Mutating a minibinder against a DUF6876 domain-containing protein

The target was a DUF6876 domain-containing protein, possibly just one domain of it: MTLSKSDLSQFYGTTAYHPWSILFRNMFLTDGAKHVAEEGNAYWLMDAIASHQPDCLKHQMLREIQFWKLERKGNGAVLTCKKDSGHKPTVRQEIEFTDFPLDEIALYVAPIDDRRYVIMLPTEN

The starting minibinder had this sequence: NLRRRYEILSGVHSTAENLLRRYYKKDPEEAKRRIAEYVLERLSLYLDEEEREALKRVIDEALEESEDPSEFFYEAFKRVAEIFR

Co-folded model of the target and the binder:
């Protein structure tokens, strides 16, 4: 476990949009999101976010920006996606077990262009 | 490293469940194909060569033995869990 909260504060922009999956070819990670996936053993989290995109992208607000949160609950976690603060989650998924190293993490999804989307840390927006 | 492996398996299971739900009624063969490809891609990242060969074998066997995507999902993960023991 090498991921810490202080590591996340170091990411303010990105040097590239990084592909990570053969299945989710229209999805990319910023430098910060890639750091989370690698150091938090959390490529599964990026996969989960990507797997929900067909449902998310039916909503206009979610085509402009998505607010994702993973929050530890007991031995597992709850993954949510919101259109904006104050909205009910458009996506809510319970995850039975995870040792994700942080109590919670926020991630944003935003379009790169008409067809491609990127997962990023809030500080990289 | 047993703890890390269970974390990875649980996360992969959760994403594979999303794929199952999304494709189950729409295209059952696509559901099986997407789950199989995903599990192979993600778990292979954390496995050595011998374990990767075992993973491919158990996925291929589950694909052959299970016509229904829900049955495939259950059988695949049961067998995969044995590799991660």
């Amino acid at each position: 476990m090498t991921l810490s909260k202080s590591d996340l504060s170091q990411f303010y922009g990105t040097t590239a949009y990084h592909p990570w999956s053969i299945l989710f070819r229209n999805m990319f990670l910023t430098d910060g999101a890639k750091h989370v996936a690698e150091e938090g053993n959390a490529y599964w989290l990026m996969d989960a976010i990507a797997s929900h995109q067909p449902d998310c992208l039916k909503h206009q607000m979610l085509r402009e920006i998505q607010f994702w949160k993973l929050e530890r609950k007991g031995n597992g976690a709850v993954l949510t996606c919101k259109k904006d603060s104050g909205h009910k989650p458009t996506v809510r998924q319970e995850i039975e077990f995870t040792d994700f190293p942080l109590d919670e993490i926020a991630l944003y999804v935003a379009p790169i262009d008409d067809r491609r989307y990127v997962i990023m840390l809030p500080t990289e927006n | 490293n047993l703890r890390r492996r269970y974390e990875i398996l649980s996360g992969v299971h959760s994403t594979a469940e999303n794929l199952l739900r999304r494709y189950y009624k729409k295209d059952p063969e696509e559901a099986k194909r997407r789950i199989a490809e995903y599990v192979l891609e993600r778990l292979s990242l954390y496995l050595d060569e011998e374990e990767r060969e075992a993973l491919k074998r158990v996925i291929d066997e589950a694909l052959e033995e299970s016509e229904d995507p829900s049955e495939f999902f259950y059988e695949a993960f049961k067998r995969v869990a044995e590799i991660f023991r």

All structures and outcomes here are computed predictions, and real binding may differ.

The first variant carried Y6R, in the binder's first helix, where the tyrosine lay against the target's loop residue F97. It ranked far better than the start and became the reference. Arginine kept the F97 contact and added none, so the contacts leave the gain unexplained. Its positive charge may suit a loop that also carries the acidic E96 and D99.

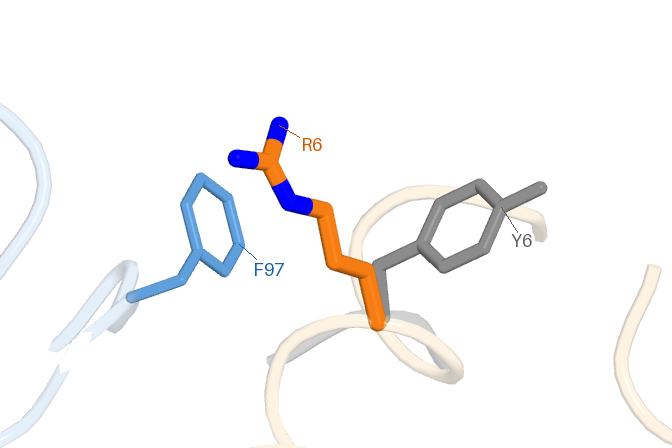
Y6R beside the target's F97, with the old side chain gray, the new one orange and target residues blue. The close-ups each come from a single predicted structure, whose polar contacts are dashed; a bond that most other predictions lack is treated as absent in the text.

R6E reversed the charge of that same arginine resting on the target's F97. The variant was expected to be a much weaker binder. Glutamate found no lasting contact, and the binder's E7 now sat close to the like-charged D99 of the target. An acidic loop would plausibly favor arginine over tyrosine, and tyrosine over another acid.

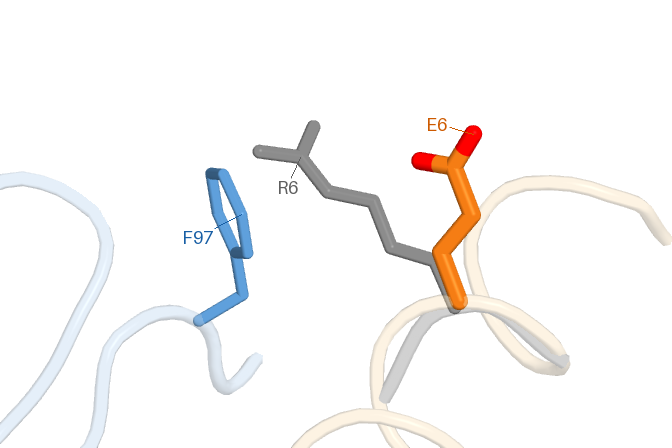
R6E near the target's F97.

R3M and R22Q came together, at opposite ends of the first helix. The binder's R3 had touched the target's F97 and formed a salt bridge with D99, while R22 had touched the target's P54 and paired with D55. This variant ranked worse. Methionine lost hold of the target, and glutamine stayed against P54 with only a hydrogen bond to D55. Giving up the charge pairs probably hurt, though neither mutation was tested alone.

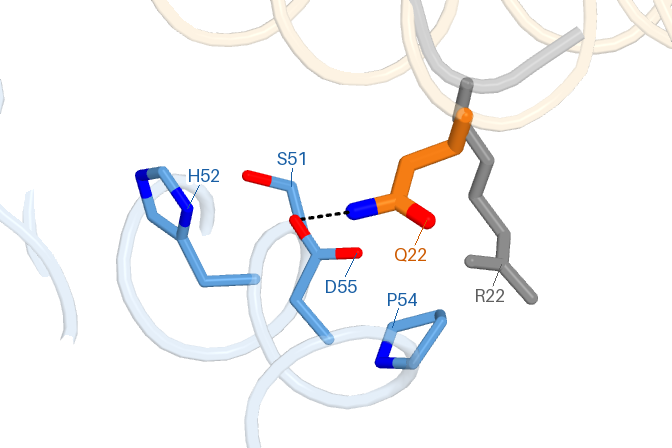
R22Q with the target's S51, H52, P54 and D55.

T15V changed a threonine in the middle of the first helix that leaned on the target's helical D47 and hydrogen-bonded to the backbone of A48. The result ranked far better and took over as the reference. Valine nestled against both D47 and A48, and the binder's E37 and L45 picked up contacts with the target's L23 and Y43. Valine has threonine's shape with a methyl in place of the hydroxyl, which suggests that this spot valued nonpolar packing above the hydrogen bond.

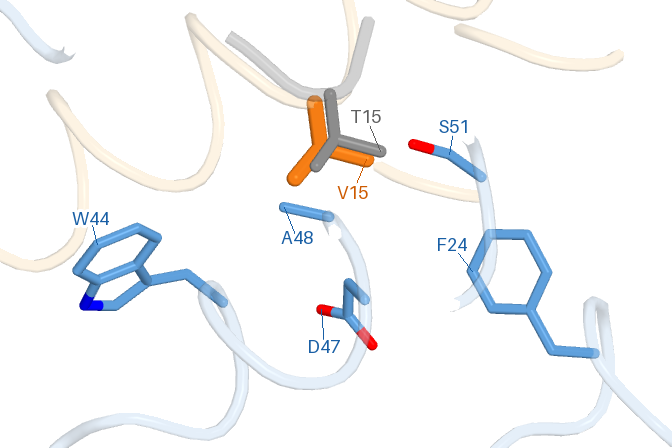
T15V among the target's F24, W44, D47, A48 and S51.

V12T made the opposite swap at a first-helix valine that only grazed the target's W44. A weaker binder was predicted. Threonine made no consistent contact, and the binder's R42 and L45, on the second helix, stopped packing against the target's Y43. The valine may help hold the binder's helices in position.

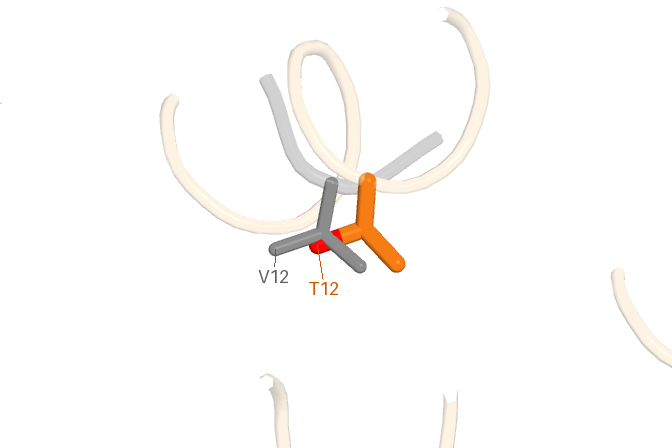
V12T, with no target residue close enough to draw.

Y74N replaced a tyrosine in the fourth helix that had no regular contact with the target. The ranking was essentially unchanged, and the reference stayed. Asparagine made no contact either, as fits a position outside the interface.

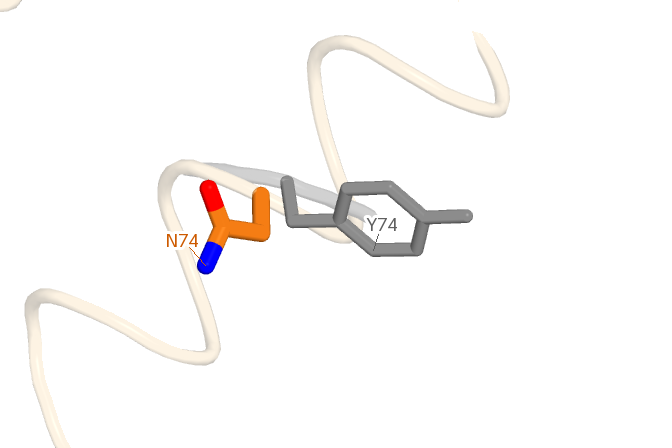
Y74N, with no target residue near enough to show.

V15A shortened the valine lying against the target's D47 and A48. It ranked far below the reference. Alanine still reached both residues, but the binder's Y38 lost its contact with the target's F24. Taken with the threonine result, this suggests that position 15 needs valine's bulk as well as its nonpolar character.

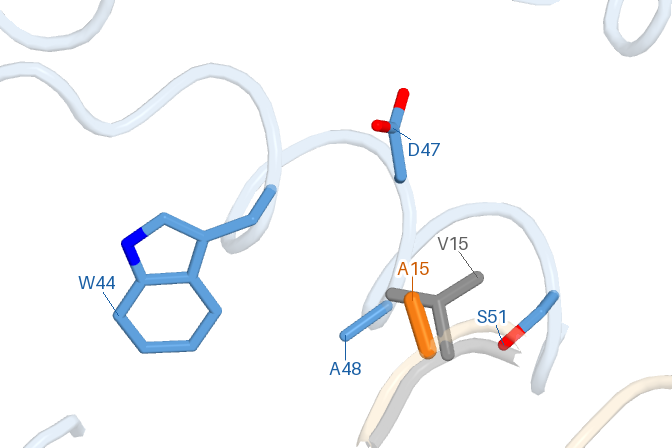
V15A facing the target's W44, D47, A48 and S51.

R6W and G11Y put aromatic rings into the first helix, replacing the arginine against the target's F97 and a glycine that just brushed the target's W44. The pair was expected to bind much more weakly. Tryptophan hardly reached F97, whereas tyrosine pressed against the target's W44, I95 and T98 and hydrogen-bonded to T98 and D99. Those added contacts did not rescue the design. Losing the arginine, crowding the space at position 11, or both could be responsible.

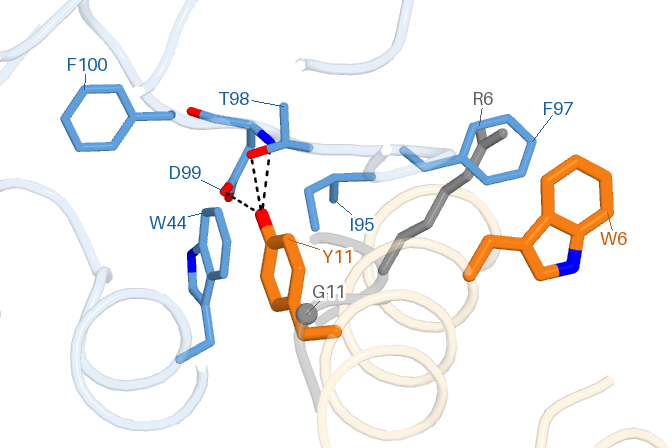
G11Y and R6W with the target's W44, I95, F97, T98 and D99.

R42L altered a second-helix arginine that lay along the target's Y43 and formed a salt bridge with D47. This one ranked worse. Leucine left Y43 and made only marginal contact with D47. Arginine probably fits because it offers both a long stem for the ring and a charged tip for the acid.

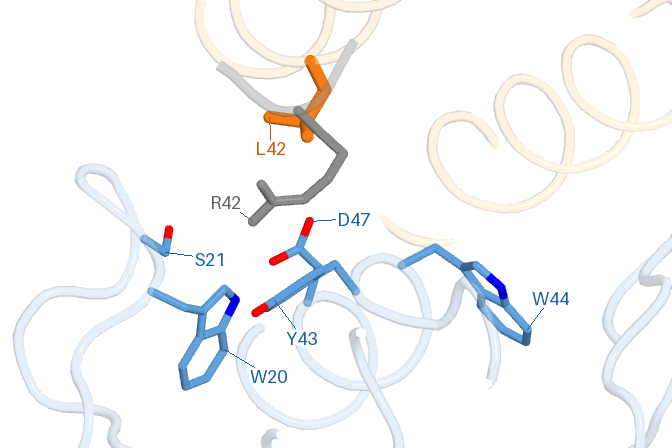
R42L near the target's Y43, W44 and D47.

The next variant combined E7D with R42Y. The binder's E7 had lain across the target's F97, T98 and D99, hydrogen-bonding to T98 and the loop backbone despite the nearby charge of D99, while R42 had engaged the target's Y43 and D47. The combination ranked far worse. Aspartate kept the unfavorable charge with fewer hydrogen bonds. Tyrosine settled against Y43 and W44 but, like leucine, could not form the D47 salt bridge. Either change may have contributed.

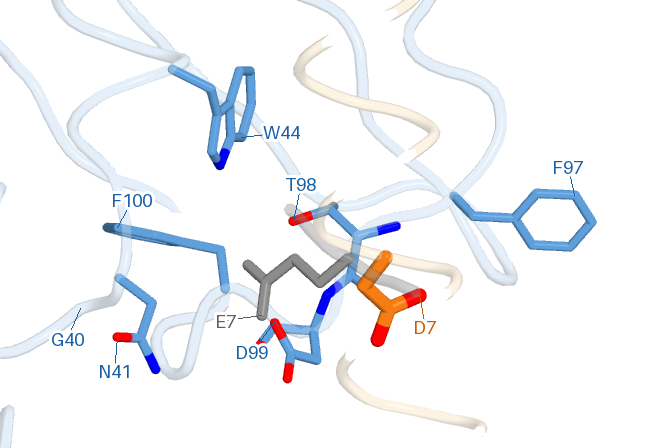
E7D with the target's N41, W44, F97, T98, D99 and F100.

S10E was paired with L19T, both in the first helix. The serine had touched the target's F97 and hydrogen-bonded to its backbone, and the leucine had no persistent target contact. The prediction was for a much weaker binder, with no reliable placement on the target and so no new contacts to read. Glutamate may have been repelled by the acidic loop, or threonine may have unsettled the binder's fold.

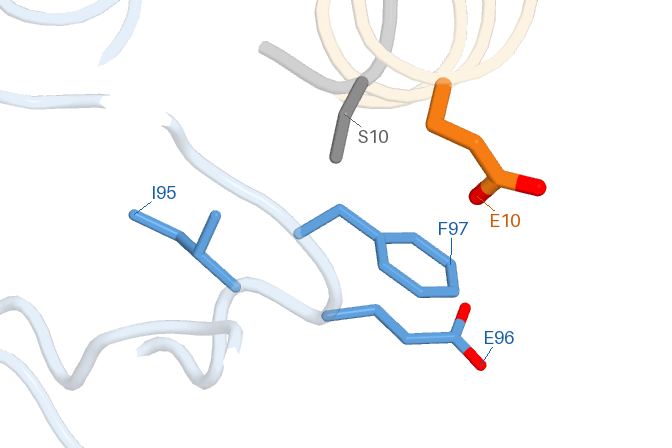
S10E beside the target's I95, E96 and F97.

R3K and N18Y changed the arginine paired with the target's D99 and a first-helix asparagine that hydrogen-bonded to the target's S51, H52 and Q93. Together they ranked far worse, and the model could not settle on a bound arrangement. Lysine preserves the charge, so a bulky ring in asparagine's polar niche is the likelier culprit, although it was not isolated.

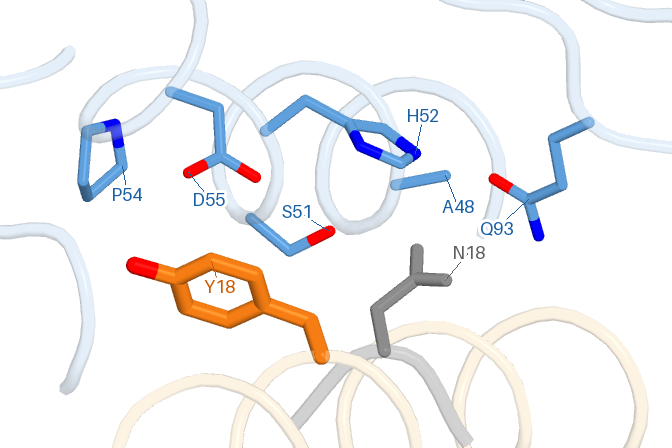
N18Y among the target's S51, H52, P54, D55 and Q93.

G11V and N18Q enlarged the glycine skimming the target's W44 and the asparagine bonded to the target's S51, H52 and Q93. This variant was expected to be a far weaker binder, and its position on the target was uncertain. Glutamine keeps the amide but may carry it too far, while valine may not fit where glycine sat. The two effects could not be separated.

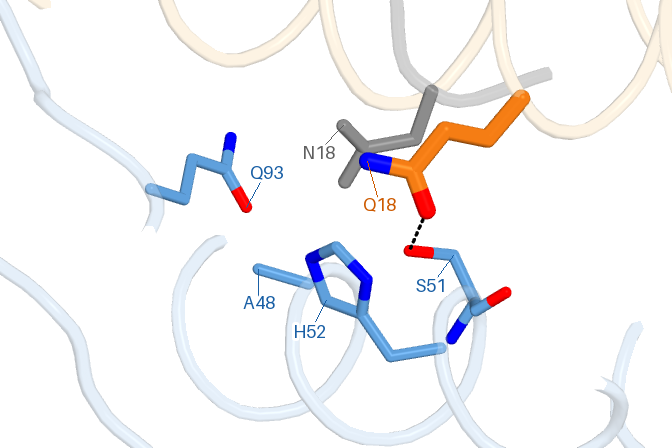
N18Q with the target's A48, S51, H52 and Q93.

S10R and R22D replaced the serine against the target's F97 and the arginine that met the target's P54 and D55. The ranking fell far below the reference, with no trustworthy docking. Aspartate would put a negative charge beside D55, and arginine may be too long for position 10, but both explanations are conjecture.

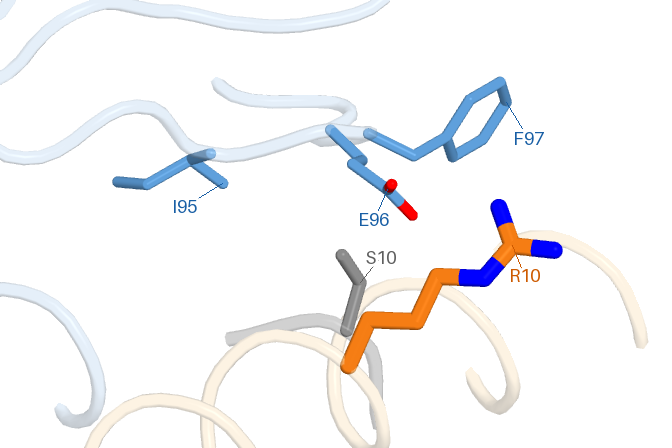
S10R beside the target's I95, E96 and F97.

E41F changed a second-helix glutamate that sat against the target's S21 and hydrogen-bonded to it and to the backbone of I22. It ranked worse. Phenylalanine lay against the target's S21 and L23 without those bonds, and the binder's L45 came away from the target's Y43. This loop has hydrophobic side chains, yet it seems to reward a partner for its polar groups.

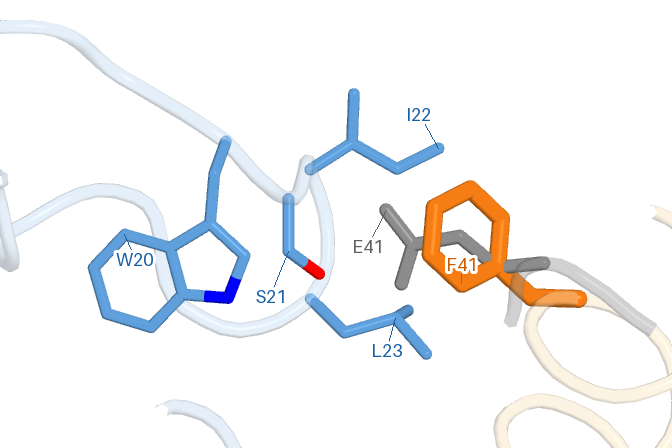
E41F at the target's W20, S21, I22 and L23.

R21L and E41M replaced a first-helix arginine with no stable target contact and the same glutamate bonded to the target's S21 and I22. Much weaker binding was expected. Leucine stayed clear of the target, and methionine touched only the target's L23. The missing hydrogen bonds again offer a reason, though R21L may have added to the drop.

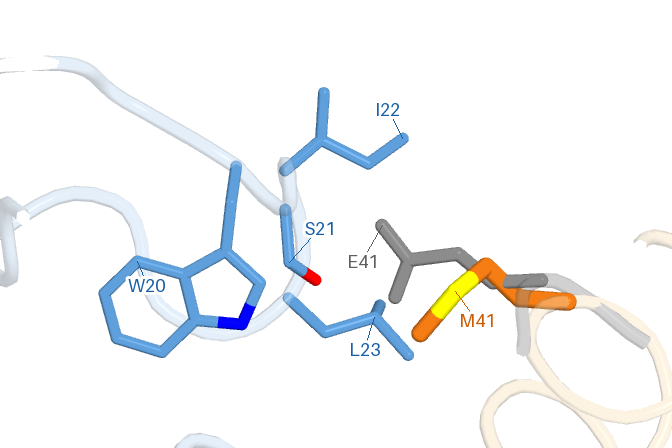
E41M at the target's W20, S21, I22 and L23.

V12I and E41A changed the valine at the edge of the target's W44 and the glutamate holding the target's S21 and I22. The variant ranked far worse. Isoleucine made no lasting contact, alanine scarcely reached the target's L23, and the binder's R42 and L45 both slipped off the target's Y43. Every replacement of E41 had lost its loop hydrogen bonds, but position 12 had also proved sensitive, so the cost may have been shared.

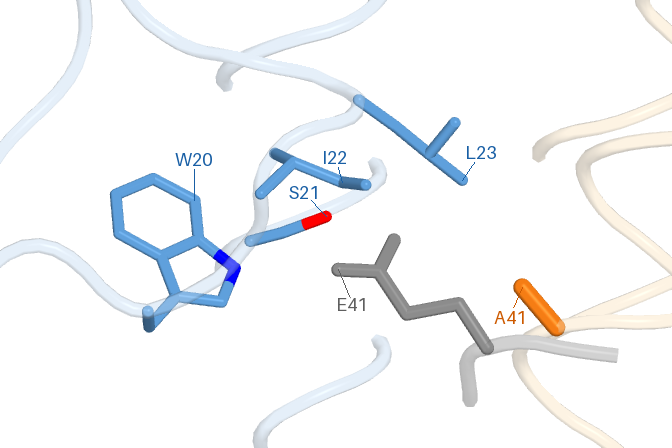
E41A at the target's W20, S21, I22 and L23.

E7A and S10V changed neighboring turns of the first helix. The glutamate had hydrogen-bonded to the target's T98 and the backbone of D99 and F100, close to the charge of D99, and the serine had bonded to the backbone of the target's F97. The pair ranked better and became the reference. Alanine still lay against F97, T98 and D99, and valine against E96 and F97. The D99 salt bridge passed from the binder's R3 to R4, leaving R3 near the target's like-charged R72. Relief from acid-to-acid repulsion and added nonpolar packing may have outweighed the lost hydrogen bonds, but neither mutation can be credited alone.

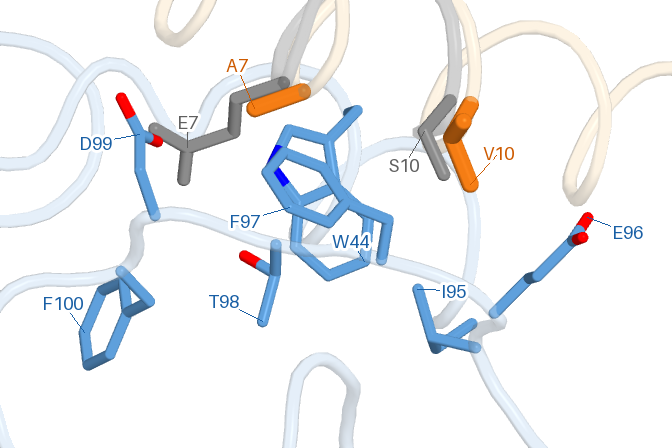
E7A and S10V along the target's E96, F97, T98, D99 and F100.

Y46F removed the hydroxyl from a second-helix tyrosine that lightly touched the target's N41 and Y43. A weaker binder was expected. Phenylalanine had no dependable contact, and the binder's E41 and L45 lost their packing against the target's I22 and Y43. The hydroxyl may help seat this helix, though such faint contacts explain little.

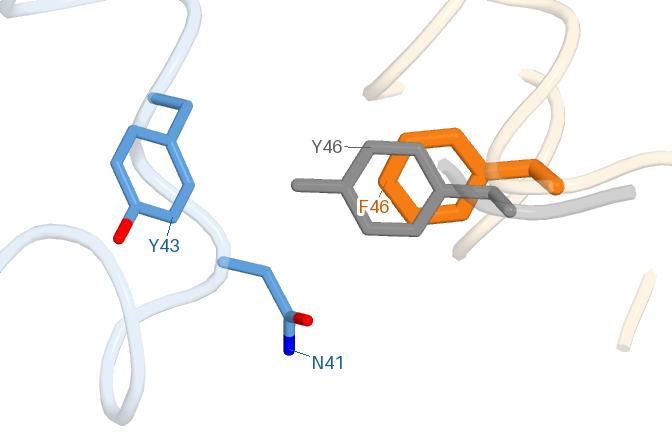
Y46F near the target's N41 and Y43.

The best design overall carried Y6R, E7A, S10V and T15V. It ranked far better than the start, and its interface was predicted with confidence.

Its sequence was: NLRRRRAILVGVHSVAENLLRRYYKKDPEEAKRRIAEYVLERLSLYLDEEEREALKRVIDEALEESEDPSEFFYEAFKRVAEIFR

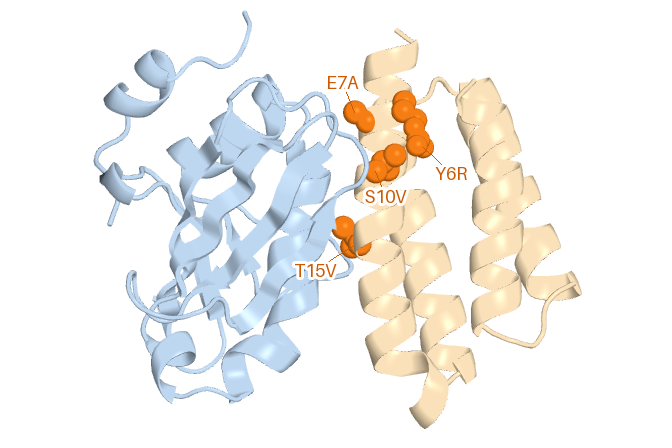
The final complex, with the target pale blue, the binder pale orange and the side chains that differ from the start as orange spheres.

Along the target's E96 to D99 loop, the predictions favor positive charge and compact nonpolar side chains. That means arginine at binder position 6 against F97, an arginine at 3 or 4 to pair with D99, and alanine at 7 together with valine at 10. Against the target's D47 and A48, they favor valine at binder position 15 over either threonine or alanine.

Elsewhere the predictions favor keeping specific polar partners: the binder's E41 for the target's S21 and I22, and its R42 for the target's Y43 and D47. The binder's Y38 and L45 supported this patch but were never mutated, and its V12 and Y46 were best left alone despite their slight contacts. Keeping the binder's G11, N18 for the target's S51, H52 and Q93, and R22 by the target's P54 also looks prudent, though these were only changed in pairs. The predictions argue against an acid at binder position 6, nonpolar replacements for E41 or R42, and, more tentatively, larger side chains at 11 or 18 and long charged ones at 10.